How can a small protein grip a surface where methionines and leucines lie among lysines, arginines and glutamates? Burying the greasy side chains pays, but stripping water from the charged ones costs energy unless they find partners. That was the problem posed by this site on DrrA, the daunorubicin/doxorubicin resistance ATP-binding protein from Bacillota.

The target sequence: MNAIEIKDLTKRYGNLTAVNSLSLNIKQGEFFAMLGSNGAGKTTTIKMLSCLTEPTSGDALMLGNSLRNQSDRVKNIINLSPQETAVAPKLTVKENLMMIARLHGSSKQEAKEKADKIMATFELTDRKNDRAKQLSGGWQRKLSIAMALISNPKILFLDEPTIGLDVRARRELWGTMEKLKGKLTLILTTHYLEEAEELADRICIMDKGVVQVLGTADEIIKVSGARNFEEAFLMYTERGTEL

The starting design, a 75-residue minibinder: MKEEKTYYKRVNVDGKDYTIKITLETDEEDGDKRRKLRIEIDGEFSEEVLDQLLDRILEDFGFTFNPRDYLIFFE

This is the structural model for those sequences.
């Protein structure tokens, strides 16, 4: 059963076609990665699917709701964790989570319950009284993702979730994201090959606004004839070369 | 193009005055529309005071915006 059904989704900025006739489906509960260099169309695609910019043409169904005609319904089922961390630095971990829950309509008691649950899932409970500004970048990123989950979205978009993190922090965040498997549909954008390969059930490799290949890491390797995923990625992203 | 609306509210909680500044900002550039909600409260406050300040924010502004439309900052 599909969570997202994209049909010919296109975005143009003047003479630049940032995303060109994107069509693909993402299953419910799937961890899906959009992999590519900066400028490949990943962020523009996420912005369209999260209702932050209108498509030039095409549409998508988000759990059966049209992105173009039913955007208010789409907004109720999705959320985005943007590339830049948006935590309230002077508030504690618990206060950040409760504040967001309250702003989304939870009562004081409901906000406390939601915050407690998400802190347990993200291993933030022991830090609940730490001010966000005192956290490392990796912990702040973990809190930022937790905040995006407070609204209980069915579909979560993560835009470059580990950019700027060292190797240890990135792997720790991957462990946290693995705990979400089967609980929601997750779409992440990344330019880190290892991140896509480790986290995603399926990967789409994007270049110049176009999907070059879609499949599991193993399928992409097989179809390309490459020795490993890195070679496959390079084959699909070279200018003017397509196998 | 930027559009910005700023609101101020003075709130007394347990004998101390706080100033809440709420800024709604829309920044449209290259066809992208970014909407930001910024909440600024000066000074230090406990979790209990924060809850009361949020009550006052929601009482005044809770049905004037959909939080899903905004990137939210709290300072």
């Amino acid at each position: 059963m599909n969570a997202i059904e994209i049909k010919d989704l296109t975005k143009r900025y003047g003479n630049l076609t940032a995303v060109n006739s994107l069509s693909l489906n993402i299953k419910q509960g799937e961890f899906f990665a959009m992999l590519g260099s900066n400028g490949a169309g990943k962020t523009t695609t996420i912005k369209m699917l999260s209702c932050l910019t209108e498509p030039t043409s095409g549409d998508a169904l988000m759990l059966g709701n049209s992105l173009r005609n039913q955007s208010d319904r789409v907004k109720n089922i999705i959320n985005l964790s943007p590339q830049e961390t948006a935590v309230a630095p002077k508030l504690t971990v618990k206060e950040n989570l409760m504040m967001i829950a309250r702003l989304h309509g939870s009562s004081k008691q409901e906000a406390k319950e939601k915050a407690d649950k998400i802190m347990a899932t993200f291993e933030l409970t022991d830090r609940k009284n730490d001010r966000a500004k005192q956290l490392s970048g990796g912990w702040q990123r973990k809190l930022s993702i937790a905040m995006a989950l407070i609204s209980n979205p069915k579909i979560l978009f993560l835009d470059e979730p580990t950019i700027g993190l060292d190797v240890r922090a990135r792997r720790e965040l991957w462990g946290t994201m693995e705990k979400l498997k089967g609980k929601l549909t997750l779409i992440l954008t990344t330019h880190y090959l290892e991140e896509a390969e480790e986290l995603a059930d399926r990967i789409c490799i994007m270049d110049k606004g176009v999907v070059q290949v879609l499949g599991t890491a193993d399928e992409i390797i097989k179809v390309s004839g490459a020795r490993n995923f890195e070679e496959a990625f390079l084959m699909y992203t070279e200018r003017g070369t397509e196998l | 193009m930027k559009e910005e609306k700023t609101y101020y509210k003075r709130v007394n909680v347990d004998g101390k005055d706080y100033t809440i500044k709420i800024t709604l900002e829309t920044d449209e550039e290259d066809g992208d529309k970014r909407r930001k909600l910024r909440i600024e409260i000066d000074g230090e406050f406990s979790e209990e005071v924060l809850d009361q300040l949020l009550d006052r924010i929601l009482e005044d502004f809770g049905f004037t915006f959909n939080p899903r439309d905004y990137l939210i900052f709290f300072e």

Nothing here was measured, and every statement about binding was inferred from predicted structures.

At the start, the binder's helix lay against the target's Lys94 to Lys108 stretch, while its strands and loops reached toward Lys90, Lys75 and Tyr13. Each new design was built on the best one so far, which we will call the reference, and compared with it. The starting design was the first reference.

## Design 1: strand and helix

Ile41Phe + Asp51Met was computed to be unfavorable. The new ring packed against the target's Ala88, Leu91 and Met99, and Met51 reached its Met98. However, Asp51 had formed salt bridges with the target's Arg102 and Lys108, which methionine could only lie against. That loss may have outweighed both the extra packing and new salt bridges from the binder's Glu44.

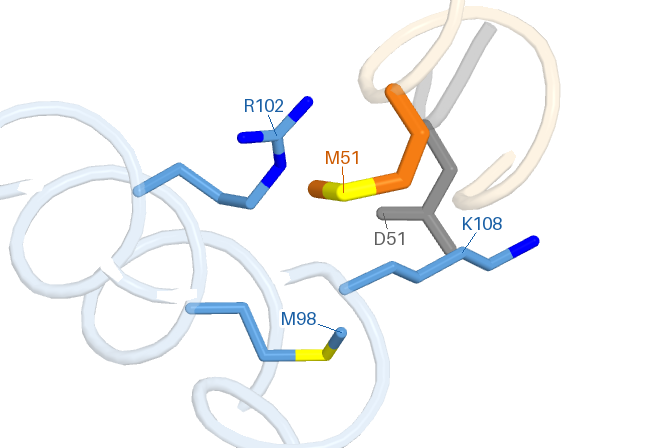
Asp51Met beside the target's Met98, Arg102 and Lys108, with the old side chain gray, the new one orange and target residues blue. Here and below, any dashes link polar atoms that lie close in one sampled model; only those that persist from model to model count as bonds in the text.

## Design 2: leucine and lysine

Lys33Leu + Leu54Lys underperformed badly in silico, with no reliable binding arrangement. Lys33 had only grazed the target's Leu52, whereas Leu54 had rested on its Met99 and Arg102. A positive charge between a methionine and an arginine seems the likelier culprit, though the substitutions were not separated.

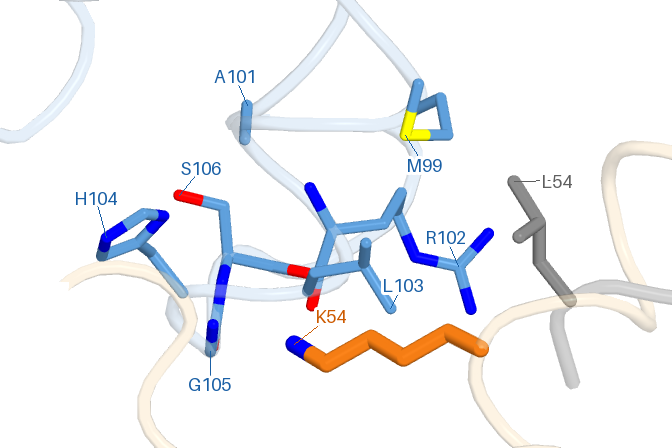
Leu54Lys laid onto the earlier design's pose, near the target's Met99, Arg102 and Leu103.

## Design 3: a strand and two loops

Ile22Val + Gly43Glu + Pro67Ile was predicted to be beneficial. Position 22 made no steady target contact before or after, and Ile67 covered the target's Leu103 and His104 as proline had. The backbone hydrogen bond to the target's Lys90 moved from position 43 to Asp42, while the binder's Ile39 and Ile41 settled on the target's Met99 and Leu91. These rearrangements single out no cause. All three substitutions were carried forward in the new reference.

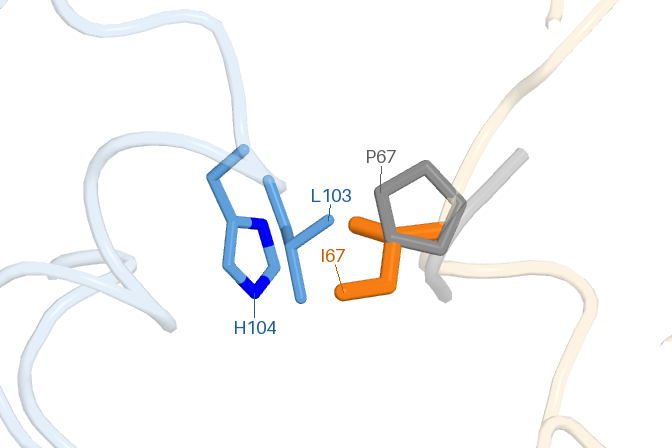
Pro67Ile next to the target's Leu103 and His104.

## Design 4: three acidic positions

With Asp32Glu + Glu44Arg + Asp51Thr, the modelled interaction got weaker. Glu32 preserved the bonds to the target's Lys11 and Thr53. Arg44, however, traded salt bridges with the target's Arg131 and Lys133 for one with its Glu95, and Thr51 lost the bridge to Arg102. Removing acids from these basic neighborhoods probably did the harm.

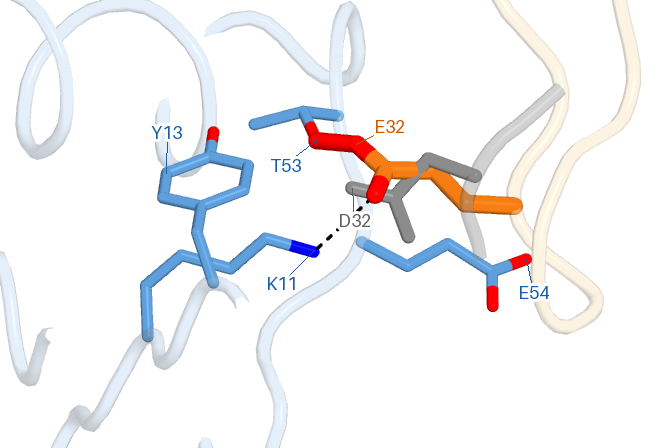
Asp32Glu among the target's Lys11, Tyr13, Thr53 and Glu54.

## Design 5: rings on the helix

Glu47His + Asp51Trp was computed to be strongly unfavorable, and the binder found no dependable placement. Glu47 had paired with the target's Lys94 and packed against its Glu95 and Met98, while Asp51 had paired with Arg102. Two bulky rings replaced both charges, plausibly unseating the helix.

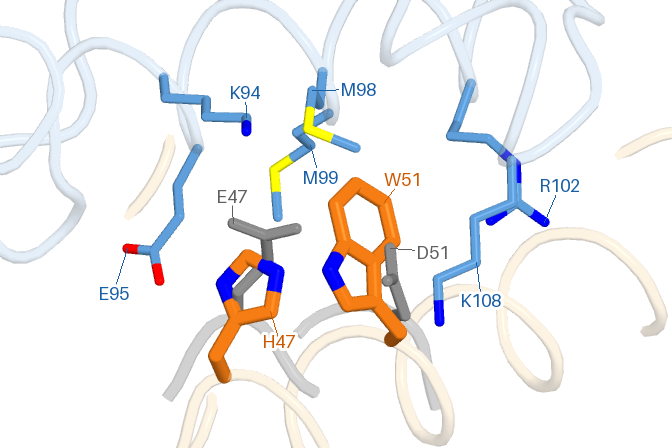
Glu47His + Asp51Trp near the target's Lys94, Glu95, Met98 and Arg102.

## Design 6: two tryptophans

Asp51Trp + Phe74Trp was predicted to be highly deleterious. Phe74 had occupied a hydrophobic pocket formed by the target's Ala86, Val87, Ala88, Met99 and Met147, and tryptophan also reached Ile100 and Leu103. Trp51 added packing on the target's Met98 but gave up the Arg102 salt bridge. Touching more residues evidently did not guarantee a better fit.

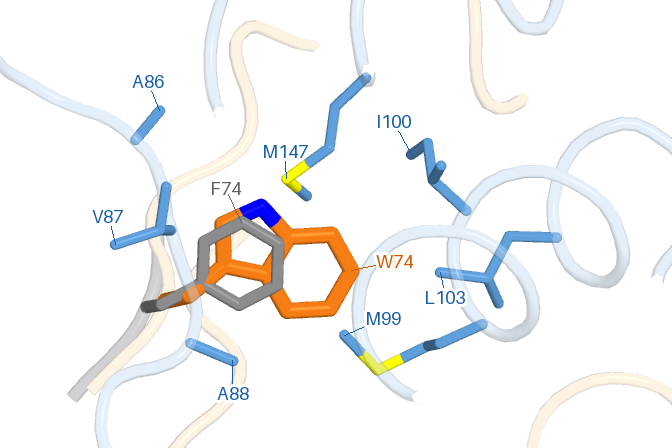
Phe74Trp among the target's Ala86, Val87, Ala88, Met99, Ile100, Leu103 and Met147.

## Design 7: from loop into helix

Asp42Ser + Glu44Gln + Glu47Lys made the modelled interaction much weaker. Ser42 kept the hydrogen bond to the target's Lys90, since it came from the backbone. Gln44 could hydrogen-bond to the target's Arg131 but formed no salt bridges, and Lys47 lost steady contact altogether, perhaps repelled by its former partner Lys94. New contacts around the target's Lys11 and Glu54 did not compensate.

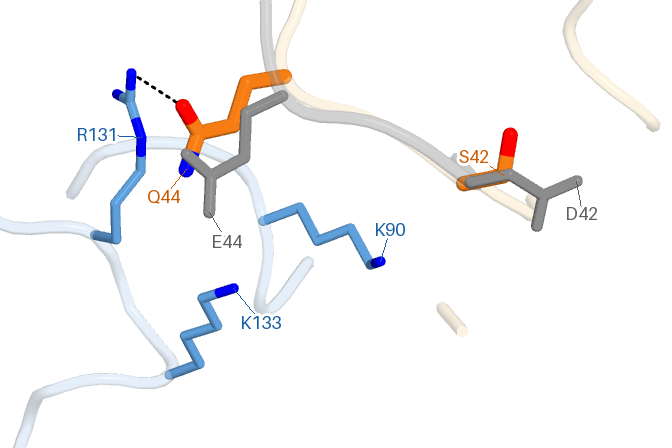
Glu44Gln and Asp42Ser beside the target's Lys90, Arg131 and Lys133.

## Design 8: aliphatics and an amide

Ile41Leu + Phe45Val + Asp51Asn was predicted to be roughly neutral. Leu41 still packed on the target's Leu91, and Val45 lost that contact but retained the backbone hydrogen bond to Arg131. Asparagine, shaped much like aspartate, replaced the salt bridge to the target's Arg102 with a hydrogen bond. A well-placed polar partner may therefore suffice there. The reference stayed unchanged.

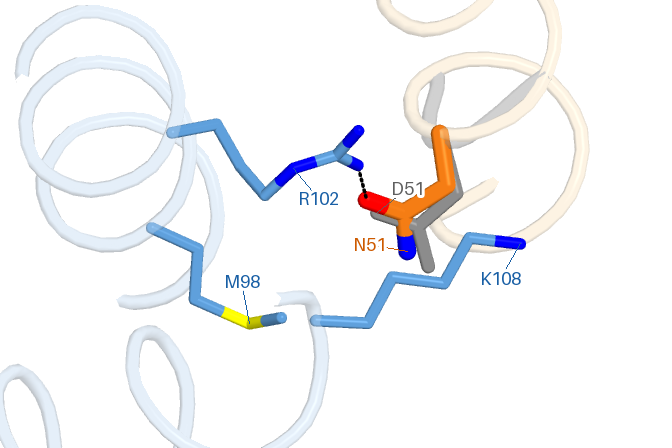
Asp51Asn facing the target's Met98, Arg102 and Lys108.

## Design 9: smaller side chains

Leu54Val + Arg68Val + Phe74Leu underperformed in silico. Val54 still met the target's Met99 and Arg102, but Val68 only brushed Asn76, where arginine had also covered Lys75 and His104. Leu74 gave up packing on the target's Ala86 to Ala88 stretch, though it gained a backbone hydrogen bond with Val87. The binder shifted and lost its salt bridge to Lys94, suggesting that the larger side chains had helped position it.

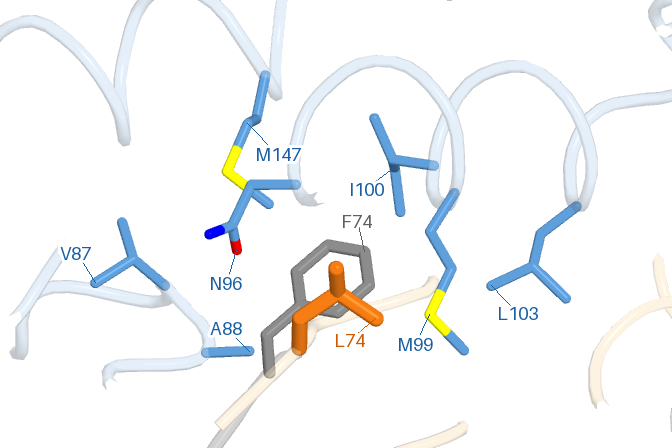
Phe74Leu near the target's Val87, Met99, Ile100 and Met147, with the old binder laid onto the new pose.

## Design 10: threonine and glycine

For Ile39Thr + Asp51Gly, the computed result was very unfavorable. The smaller, more polar Thr39 lost isoleucine's packing on the target's Met99, and Gly51 scarcely reached Arg102 or Lys108. The binder's Glu44 also lost its bridge to the target's Lys133. Glycine tends to destabilize helices, which may have compounded these losses.

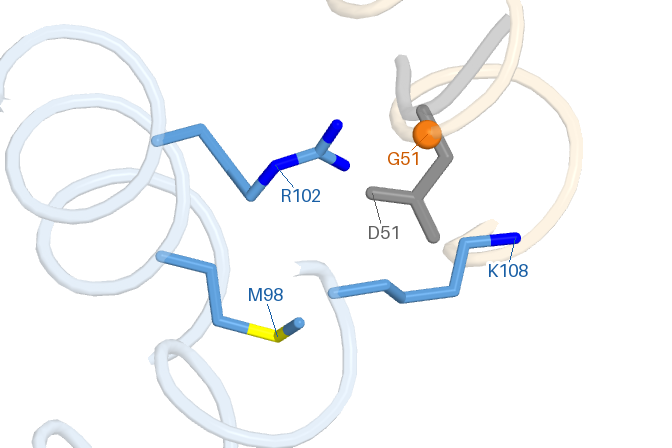
Asp51Gly opposite the target's Met98, Arg102 and Lys108.

## Design 11: two strand positions and an acid

Ranking it against the reference, the prediction for Arg34Leu + Ile39Ser + Glu47Asp was severely deleterious, with no credible docked structure. Arg34 had hardly contacted the target's Leu52. Serine removed the hydrophobic side chain that had met the target's Met99, and aspartate kept the charge at position 47 but shortened its reach toward Lys94. Either could have mattered.

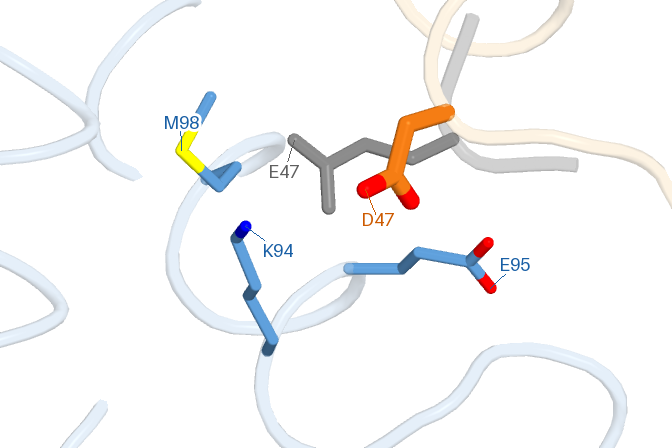
Glu47Asp by the target's Lys94, Glu95 and Met98.

## Design 12: aromatics and a lysine

Glu47Trp + Leu54Lys + Phe61Tyr underperformed by a wide margin in silico, leaving the binder's position uncertain. Phe61 had been only marginally in touch with the target's Leu103. The other substitutions removed the partner of the target's Lys94 and again put a positive charge beside its Arg102, making them the more likely causes.

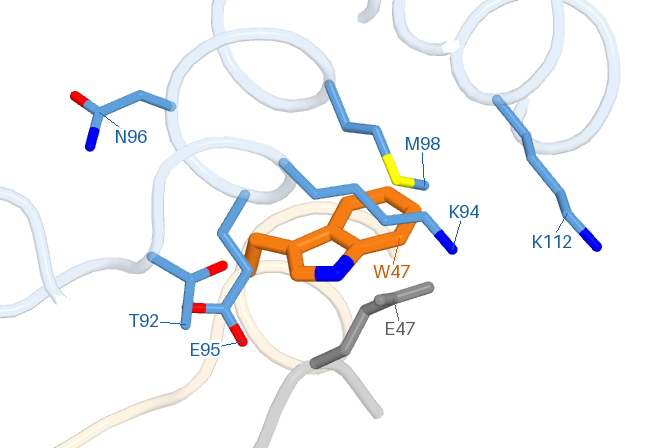
Glu47Trp laid onto the earlier design's pose, near the target's Lys94, Glu95 and Met98.

## Design 13: two loop positions

The substitutions Phe45Tyr + Arg68Leu left the modelled interaction far weaker. Tyr45 stayed on the target's Leu91 but lost the backbone hydrogen bond to Arg131, which valine had preserved. Leu68 retained the target's Lys75 and Asn76 but not His104. The binder's Ile39 and Ile41 lost their packing too, so the disturbance seems to have spread beyond the loops.

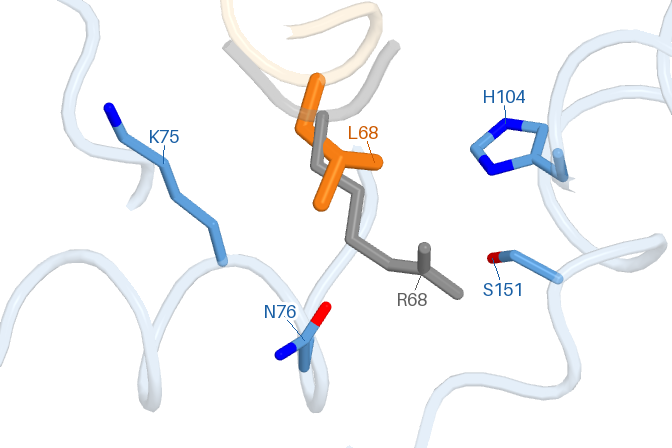
Arg68Leu among the target's Lys75, Asn76, His104 and Ser151.

## Design 14: an aspartate out, an aspartate in

Asp42Trp + Leu54Asp was computed to be markedly unfavorable. Neither new residue held a steady contact, so the backbone hydrogen bond to the target's Lys90 disappeared along with leucine's packing on Met99 and Arg102. An acid might seem attractive beside arginine, but aspartate was probably too short and polar to replace leucine.

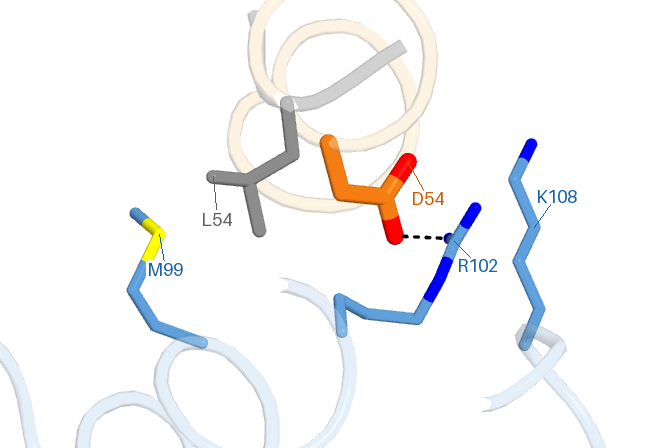
Leu54Asp near the target's Met99, Arg102 and Lys108.

## Design 15: an amide and an indole

A large deleterious effect was predicted for Glu44Gln + Phe74Trp. Gln44 merely packed on the target's Arg131, without the salt bridges to it and Lys133. Trp74 kept the pocket contacts, added the target's Ile100 and hydrogen-bonded to the Ala86 backbone. The lost charge pairing offers the simpler explanation, although tryptophan was never tested alone.

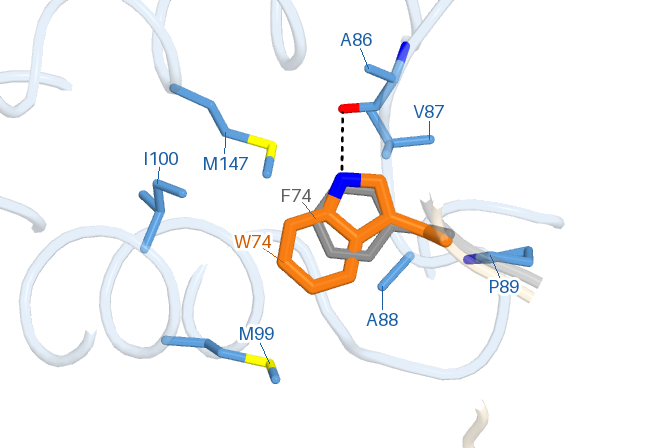
Phe74Trp beside the target's Ala86, Val87, Ala88, Met99, Ile100 and Met147.

## Design 16: helix, loop and strand

Glu47Tyr + Ile67Trp + Phe74Lys greatly underperformed in silico, and no trustworthy complex emerged. Tyrosine could not replace the salt bridge to the target's Lys94, and tryptophan added bulk where isoleucine had met Leu103 and His104. Lysine brought a charge to the hydrophobic pocket, where burial would be expected to be costly.

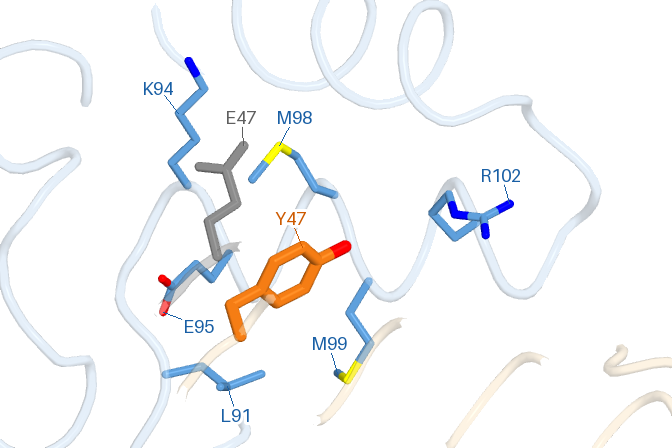
Glu47Tyr near the target's Leu91, Lys94, Glu95 and Met98.

## Design 17: moving a charge along the helix

Under Asp51Gln + Leu54Glu, the modelled interaction became much weaker. Gln51 packed on the target's Lys108 but, unlike the shorter asparagine, made no hydrogen bond to Arg102. Glu54 took over that salt bridge and still lay against the target's Met99. Placing a charge against methionine may have cost more than the bridge returned, and the binder's Phe45 also lost its contacts.

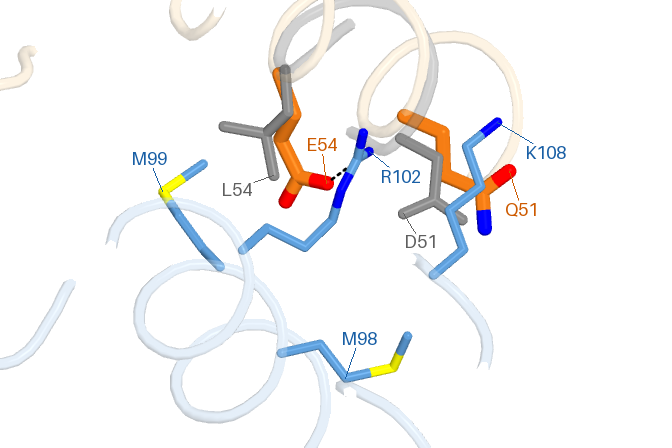
Asp51Gln + Leu54Glu around the target's Met98, Met99, Arg102 and Lys108.

## Design 18: two strands

Lys21Arg + Arg34Ile outperformed the reference in silico. Position 21 remained without steady target contact. Ile34 packed on the target's Leu52, which arginine had only skimmed, and the binder's Asp32 gained a hydrogen bond to the target's Tyr13 and a salt bridge to its Lys47. Matching one hydrophobic side chain to another plausibly helped, though Arg21 cannot be excluded. Both substitutions were kept.

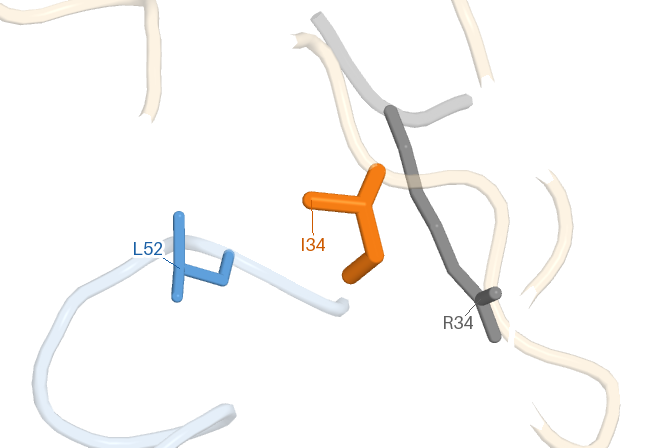
Arg34Ile next to the target's Leu52.

## What the predictions favor

The best overall was design 18, carrying Lys21Arg + Ile22Val + Arg34Ile + Gly43Glu + Pro67Ile. It far outperformed the start in silico, with a confidently predicted interface.

The final sequence: MKEEKTYYKRVNVDGKDYTIRVTLETDEEDGDKIRKLRIEIDEEFSEEVLDQLLDRILEDFGFTFNIRDYLIFFE

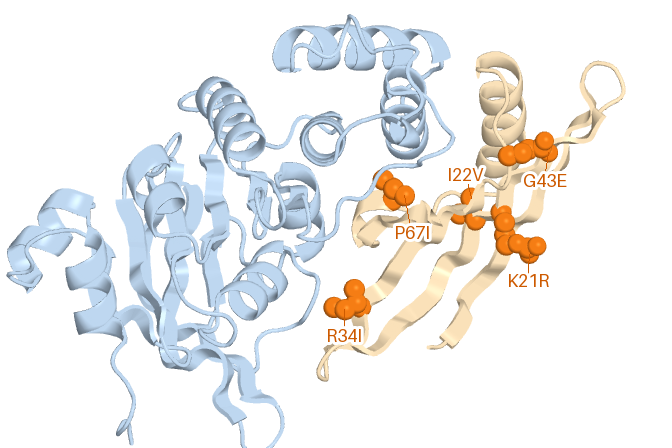
The whole final complex, with the target pale blue, the binder pale orange and side chains that differ from the start as orange spheres.

Because substitutions always came in groups, preferences at single positions remain inferences. The predictions favored a hydrophobic center, with the binder's Phe74 in the pocket by the target's Ala88 and Met147, Leu54 and Ile39 on Met99, and an aliphatic residue at 41 on Leu91. Isoleucines at 34 and 67 appeared to suit the target's Leu52 and Leu103, and the long Arg68 spanned its Lys75, Asn76 and His104.

Around that center, they favored acids facing the target's basic residues: Asp32 toward Lys11 and Lys47, Glu44 toward Arg131 and Lys133, and Glu47 toward Lys94. Position 51 appeared to need a short polar partner for the target's Arg102, preferably aspartate, with asparagine tolerated.

The predictions argued against charges at binder positions 54 and 74, small polar residues at 39, and any tested replacement of Glu44 or Glu47. They also gave no support to tryptophan at 51 or 74, however much extra surface it touched. What this target appeared to want was a well-fitted hydrophobic center, bordered by acids of the right length to reach its lysines and arginines.